# Shaping a minibinder for a clostridial HI0074 family protein

The target is a nucleotidyltransferase substrate binding protein of the HI0074 family, from Clostridia, possibly represented here by a single domain.

Target sequence: MRERIVEKFEDFKSALKRLEEGISIEPDKDIIMDGAIQRFEFVFELSWKLMREYLKYTGLEINNPRGVIKYAYQNGVIEDGDKWLKMLSDRNMTSHLYNQKMAWEIYQNIKFEYVELFKKLLLKFEEIISFEL

The site is mostly helical, taking in target R66, K70 and much of D82 to H96, with N64 and Y98 in loops. The binder is a 75-residue helical protein.

Starting binder: MKTYAEVALEAFKRILAGGGDEDVNEAAKELIKEVKADPENVNYIEVQAVVSEGARYYKDQRLVELYLELKELAQ

In silico complex, binder last:
Amino acid sequence: MRERIVEKFEDFKSALKRLEEGISIEPDKDIIMDGAIQRFEFVFELSWKLMREYLKYTGLEINNPRGVIKYAYQNGVIEDGDKWLKMLSDRNMTSHLYNQKMAWEIYQNIKFEYVELFKKLLLKFEEIISFEL
Amino acid sequence: MKTYAEVALEAFKRILAGGGDEDVNEAAKELIKEVKADPENVNYIEVQAVVSEGARYYKDQRLVELYLELKELAQ
């Protein structure tokens, strides 16, 4: 269990670093914005699956991202439950980017809001791995 | 006591959990109808998350349009 959490944490940490690199580039072309959104999708999937492994360690089996966010909030793993649900909505809508306005709005939310949620989760799991596992 | 929108949301969630045996678009239409009927007693963040899940799962443009309507109502 500890080994699986640490493995998923390292995958999440590596993916978050790549996302941070992607949003540091000025989005003067659609391909730059699209690349950052693709990296966000990957980081989001890794983030809820990391939280799922921790909840499983605590005795809870939840197999969908909306449920994992709920119980992660209830167990103090995340503090910003509503912001994580807003992020889940944007993650789901990246499958339906029909115009640049939608993509740009999601990109701005990633850059100015969601990366900070991921950084808080990273710090929380560093604490969990060091002091609770 | 649950509101009509909460009842409609639970029905929509059951369809998502059941894998498409019922018409998800009709359940989503019922949900937006009940939201519009009592817009001040709606948890827009939760409703948006659930509808967006449906839009992604069923790849249904009508669910995308309903999601966008929910965003307008939440403002």
């Amino acid at each position: 269990m500890r080994e699986r959490i640490v493995e998923k944490f390292e995958d999440f940490k590596s993916a978050l670093k790549r996302l941070e690199e992607g949003i540091s580039i000025e989005p003067d072309k659609d391909i730059i914005m699209d690349g950052a959104i693709q990296r966000f999708e990957f980081v989001f999937e890794l983030s809820w699956k990391l939280m799922r492994e921790y909840l499983k360690y605590t005795g809870l089996e939840i197999n969908n991202p909306r449920g994992v966010i709920k119980y992660a909030y209830q167990n103090g793993v995340i503090e910003d439950g509503d912001k994580w649900l807003k992020m889940l909505s944007d993650r789901n809508m990246t499958s339906h980017l029909y115009n640049q306005k939608m993509a740009w709005e999601i990109y701005q939310n990633i850059k100015f809001e969601y990366v900070e949620l991921f950084k808080k989760l990273l710090l929380k799991f560093e604490e969990i791995i060091s002091f609770e596992l | 006591m649950k509101t009509y929108a909460e009842v409609a949301l639970e029905a929509f969630k059951r369809i998502l959990a059941g894998g498409g045996d019922e018409d998800v678009n009709e359940a989503a239409k019922e949900l937006i109808k009940e939201v519009k009927a009592d817009p001040e007693n709606v948890n827009y963040i939760e409703v948006q998350a659930v509808v967006s899940e449906g839009a992604r799962y069923y790849k249904d443009q009508r669910l995308v349009e309903l999601y966008l309507e929910l965003k307008e109502l939440a403002q």

All structures and binding effects here are computed and await experimental confirmation. Each round mutates the reference, meaning the best design so far.

## Round 1: K29→E + R56→Y + L68→M

This variant's predicted binding is stronger than that of the starting design. Binder R56, in helix 3, forms a salt bridge with target E45 and a hydrogen bond to N92, but sits near the like-charged R91. Y56 instead lies against R91 and N92, plausibly relieving repulsion. Positions 29 and 68 make no steady contact. All three mutations enter the reference.

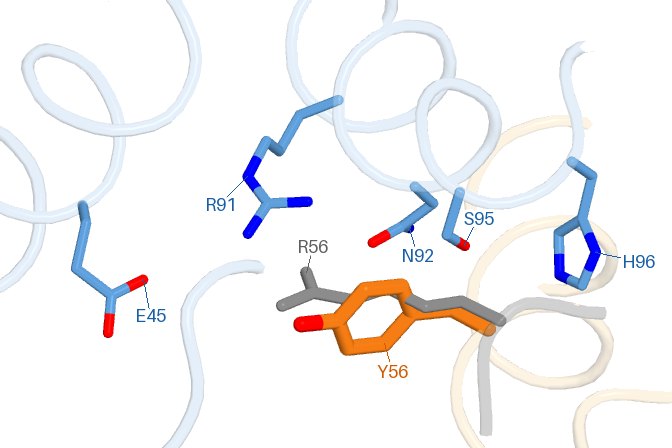
R56→Y near target E45, R91 and N92, with the old side chain gray, the new one orange and target residues blue. In every panel, a dashed line is a polar contact in that particular model; a bond that most other predictions lack is treated as absent in the text.

## Round 2: A5→S + V51→A + A74→V

According to the prediction, this variant binds far worse than the reference, with no reliable placement on the target. None of the original residues touches the target steadily, so contacts offer no explanation; the binder's own helical packing may suffer.

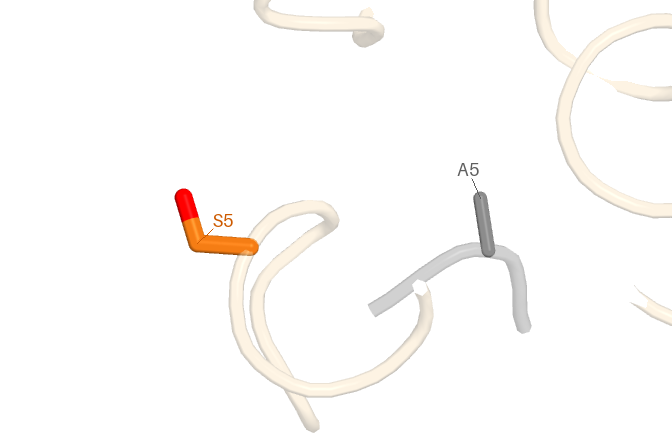
A5→S overlaid on the earlier pose, with no target residue near enough to draw.

## Round 3: V50→T + S52→K + E53→R

In the model, these mutations appear to compromise binding severely, leaving the pose uncertain. In the reference, binder V50 rests against target R66, E53 pairs with its charge, and S52 fits against S89, N92 and M93. Lysine may crowd that space, while R53 would face another positive charge.

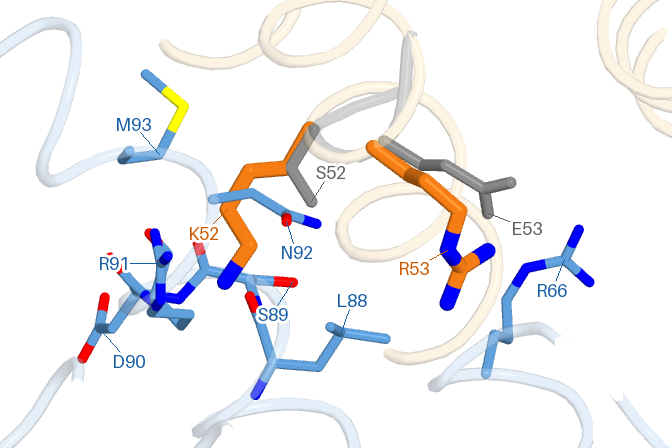
S52→K + E53→R overlaid on the earlier pose, near target R66, S89, N92 and M93.

## Round 4: I45→E + S52→D + A55→V

The variant probably binds far worse, and no dependable complex is predicted. Binder I45 ordinarily lies against target D82 and L85, where glutamate could meet repulsion. Aspartate would put a charge in the close-fitting position 52, and valine could hinder the backbone hydrogen bond between binder A55 and target H96.

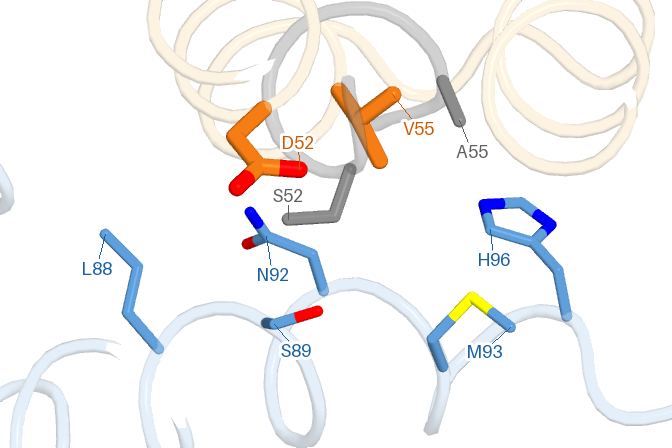
S52→D + A55→V beside target S89, N92, M93 and H96.

## Round 5: I45→V + A55→R + Y56→K

Computed binding is far weaker than the reference's, without a trustworthy pose. Valine offers target L85 less surface, arginine adds bulk near H96, and lysine returns a positive charge to the vicinity of R91. Any of these could contribute.

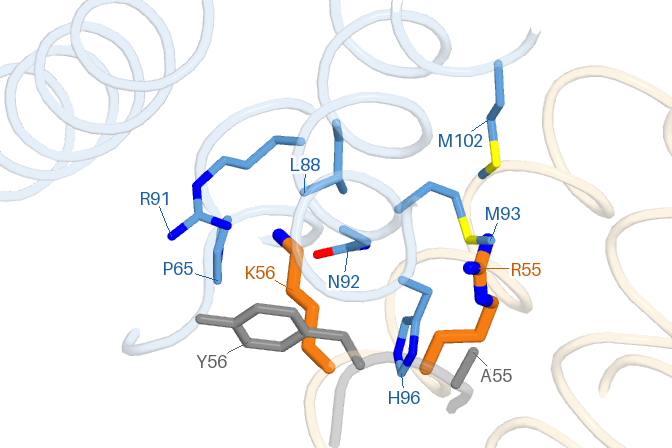
Y56→K + A55→R overlaid on the earlier pose, near target R91, N92 and H96.

## Round 6: A49→H + A55→T + Q61→L

The prediction has this variant binding far worse, with its position unresolved. Binder A49 touches target L85 and makes a backbone hydrogen bond with S89, an approach perhaps too close for histidine. Threonine enlarges position 55, and leucine cannot reproduce the hydrogen bond from binder Q61, in helix 4, to target Y98.

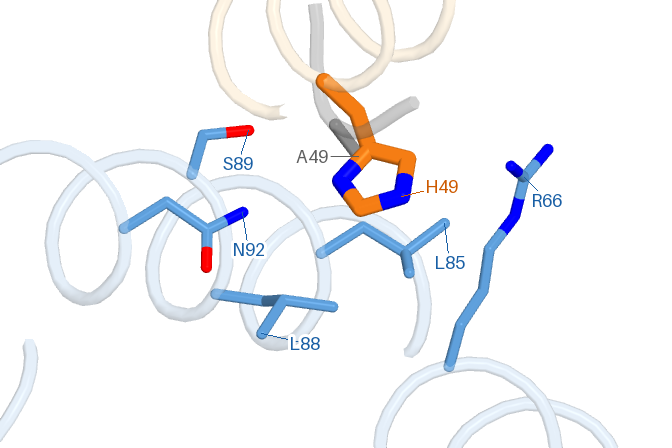
A49→H among target R66, L85, L88 and S89.

## Round 7: A49→Q + Y56→T + Q61→V

These mutations appear to undermine predicted binding badly, and no convincing pose emerges. As in round 6, binder position 49 grows and position 61 loses its amide. Threonine also removes the ring that lies against target R91 and N92.

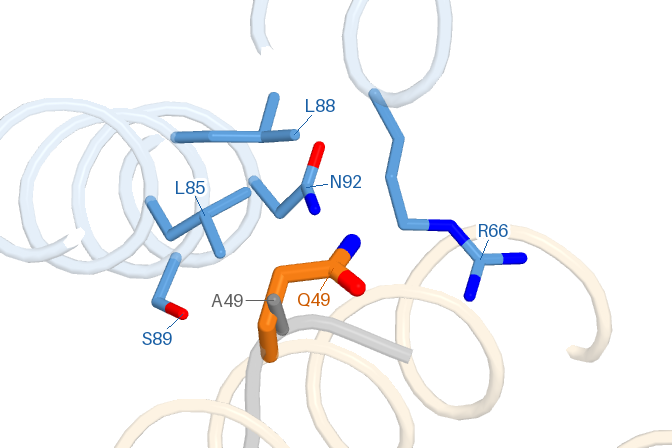
A49→Q among target R66, L85, L88 and S89.

## Round 8: E53→Y + Y56→H

This variant probably binds better, as modelled. Binder position 53 trades its salt bridge with target R66 for ring contact with N64 and P65. H56 stays against N92 and hydrogen-bonds to its backbone and to S95, suggesting that a compact polar ring suits this spot. Binder M68 now reaches target M102, although A55 loses its bond to H96. The pair joins the reference.

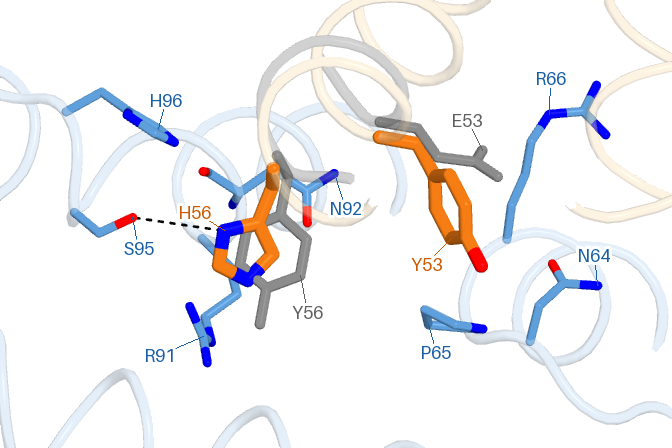
Y56→H + E53→Y near target N64, P65, N92 and S95.

## Round 9: A17→E + A49→V + Y53→E

Predicted binding here is weaker than the reference's. Binder E17, newly in contact, and E53 both form salt bridges with target R66, though binder K13 also brings its positive charge close. V49 reaches R66 and L88 as well as L85, but the backbone bonds from binder positions 48 and 49 to S89 disappear. The extra bulk may displace helix 3.

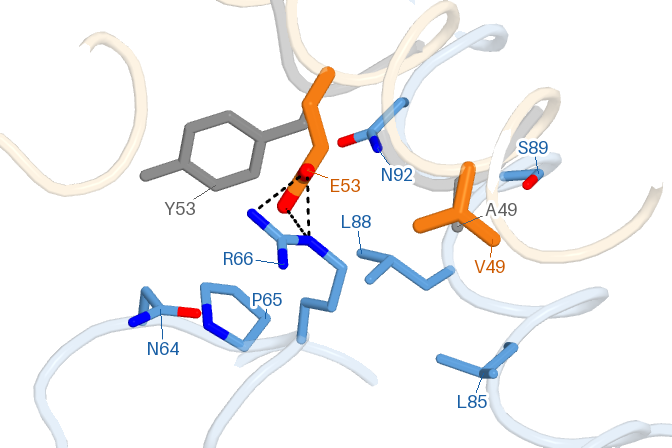
A49→V + Y53→E around target R66, L85, L88 and S89.

## Round 10: I45→A + H56→I + Y67→F

By the prediction, this variant binds worse. Binder I56 touches target N92 and H96 but cannot make histidine's side-chain hydrogen bonds, a plausible cost. A45 still meets D82 and L85, with a smaller side chain, and F67 keeps tyrosine's contacts with S89 and M93.

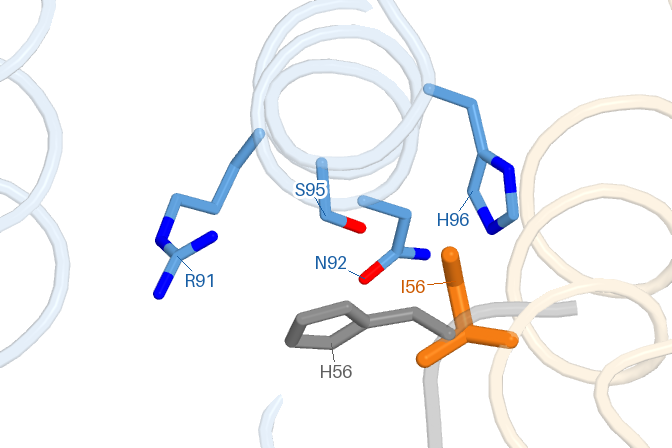
H56→I beside target N92, S95 and H96.

## Round 11: A49→V + H56→Y

The pair appears to reduce modelled binding sharply. Binder Y56 lies against target N92 and S95 without histidine's hydrogen bonds. V49 keeps its backbone bond to S89 and adds contact with R66, but binder Q48 loses its bond to S89 and V50 leaves R66. Crowding at 49 is again a possible cause.

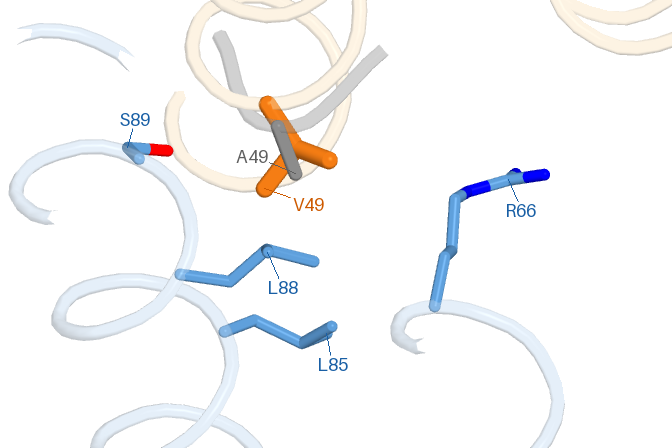
A49→V among target R66, L85, L88 and S89.

## Round 12: V24→L + Y53→E + V64→A

This variant is expected to bind better. Binder E53 leaves target N64 and P65 to restore the R66 salt bridge, which L24, in helix 2, approaches by just grazing R66. The smaller A64 still touches target H96 and may allow a closer fit, since binder A55 and Q61 now hydrogen-bond to that histidine. H56 loses its bond to the N92 backbone. Y53→E also featured in round 9, so its companions evidently matter. All three mutations are kept.

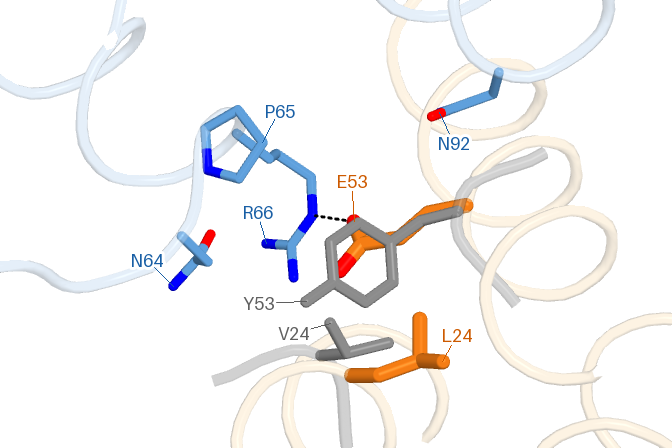
Y53→E + V24→L near target N64, P65 and R66.

## Round 13: A55→I + H56→Y + Y67→F

Computed binding falls far below that of the reference. Binder I55 presses against target M93 and H96, but the hydrogen bonds from positions 55 and 61 to H96 vanish, suggesting that isoleucine holds the surfaces apart. Y56 adds contact with R91, and F67 remains against S89 and M93.

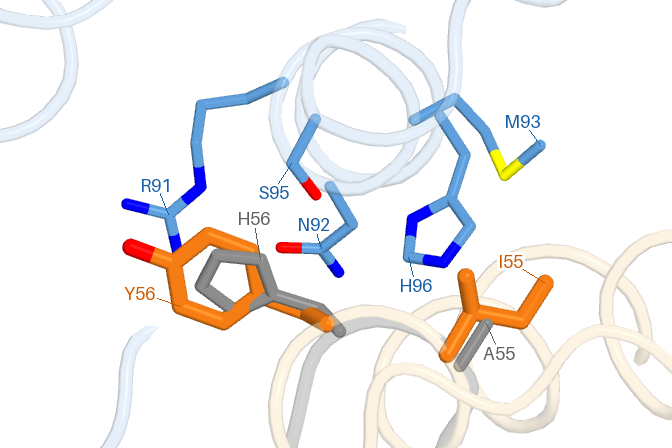
H56→Y + A55→I beside target R91, N92, M93 and H96.

## Round 14: D38→N + H56→Y

According to the prediction, this variant binds worse. Binder position 38, in a loop, has no steady contact before or after, making H56→Y the likelier cause. Tyrosine extends from target N92 to R91 and may shift the binder: its D23–N64 and Q61–H96 hydrogen bonds to the target are lost, as is M68's contact with M102. A new salt bridge from binder K71 to target E105 does not compensate.

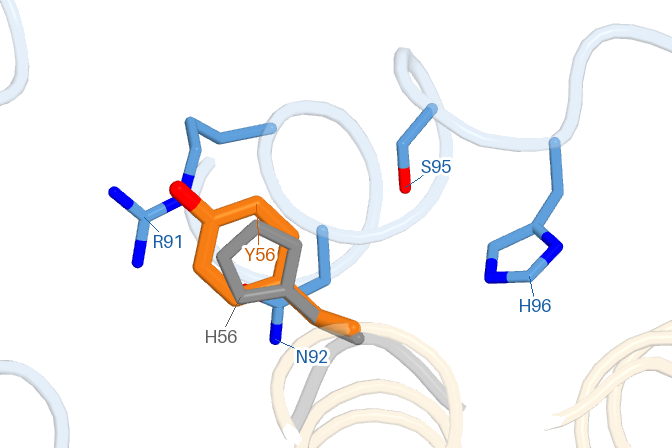
H56→Y beside target R91, N92 and S95.

## Round 15: S52→D + E53→Q + A55→K

In the model, these changes appear highly damaging to binding, and the pose becomes unreliable. Binder S52 hydrogen-bonds to target S89 and N92 in the reference, and aspartate cannot donate as its hydroxyl does. Glutamine forfeits the R66 salt bridge, while lysine may crowd H96.

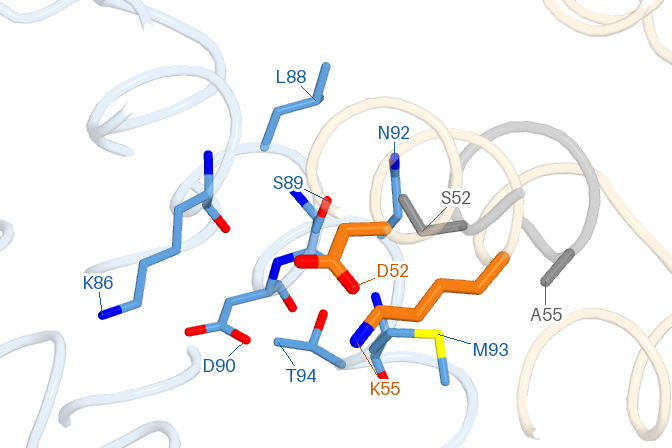
S52→D + A55→K overlaid on the earlier pose, near target S89, N92 and M93.

## Round 16: D23→E + L24→M + Y67→M

The variant probably binds far worse, with no settled pose predicted. Lengthening binder D23 may disturb its hydrogen bond to target N64, and methionine at 67 removes the ring lying against S89 and M93. L24 has only a marginal contact with R66 to lose.

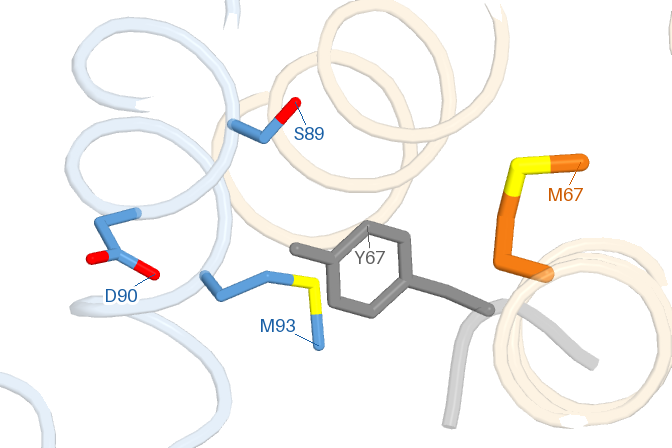
Y67→M overlaid on the earlier pose, near target S89, D90 and M93.

## Round 17: I45→M + D60→I + Y67→F

Predicted binding is far weaker than the reference's, which the contacts do not explain. Binder M45 keeps target D82 and L85 and adds K86, loop position 60 still only brushes H96, and F67 retains S89 and M93. Binder H56 even regains a hydrogen bond to target S95.

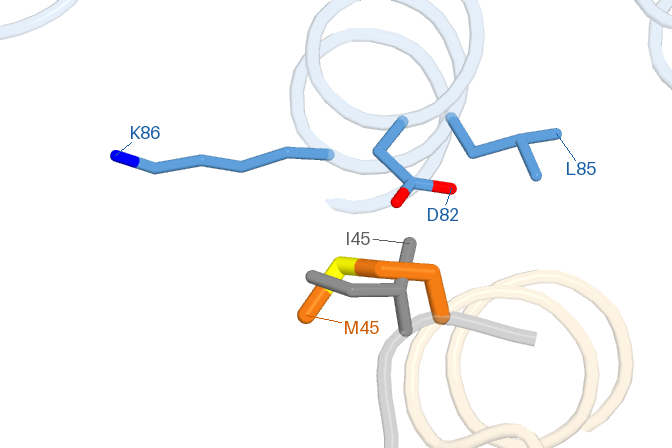
I45→M beside target D82, L85 and K86.

## The final design

The best design comes from round 12 and differs from the start by V24→L + K29→E + R56→H + V64→A + L68→M. It is predicted to bind far better than the start, with a confidently modelled interface.

Final binder: MKTYAEVALEAFKRILAGGGDEDLNEAAEELIKEVKADPENVNYIEVQAVVSEGAHYYKDQRLAELYMELKELAQ

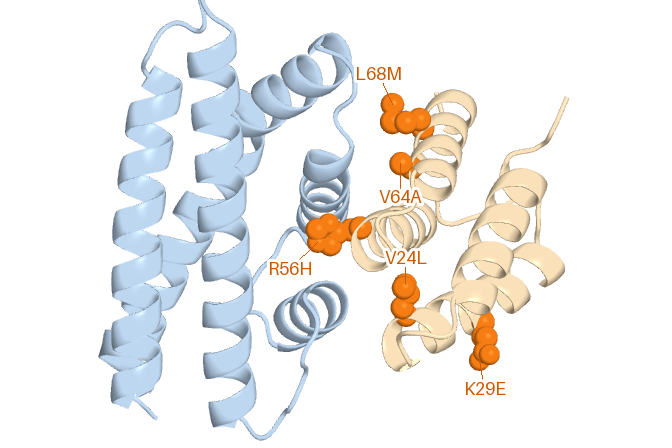
The final complex, with the target pale blue, the binder pale orange and side chains that differ from the start as orange spheres.

## What this target wants

Because mutations come in groups, individual preferences are inferences. The predictions favor small residues where binder helix 3 approaches the target closely: A49 against L85 and S89, S52 hydrogen-bonding to S89 and N92, and A55 at H96. Every variant enlarging one of these fares worse. Beside target N92, histidine at binder position 56 looks preferable to tyrosine, isoleucine or a positive side chain.

Binder I45 and V50 supply nonpolar surface for target L85 and R66, while E46 and E53 pair with K70 and R66, although tyrosine is also workable at 53. Binder D23 hydrogen-bonds to target N64. On helix 4, the predictions favor polar Q61 by target H96 and Y98, small A64 against H96, Y67 over S89 and M93, and M68 against M102.

They argue against crowding helix 3, adding positive charge near target R66 or R91, and replacing binder Y67, even with phenylalanine. Extra contacts alone do not ensure better predicted binding.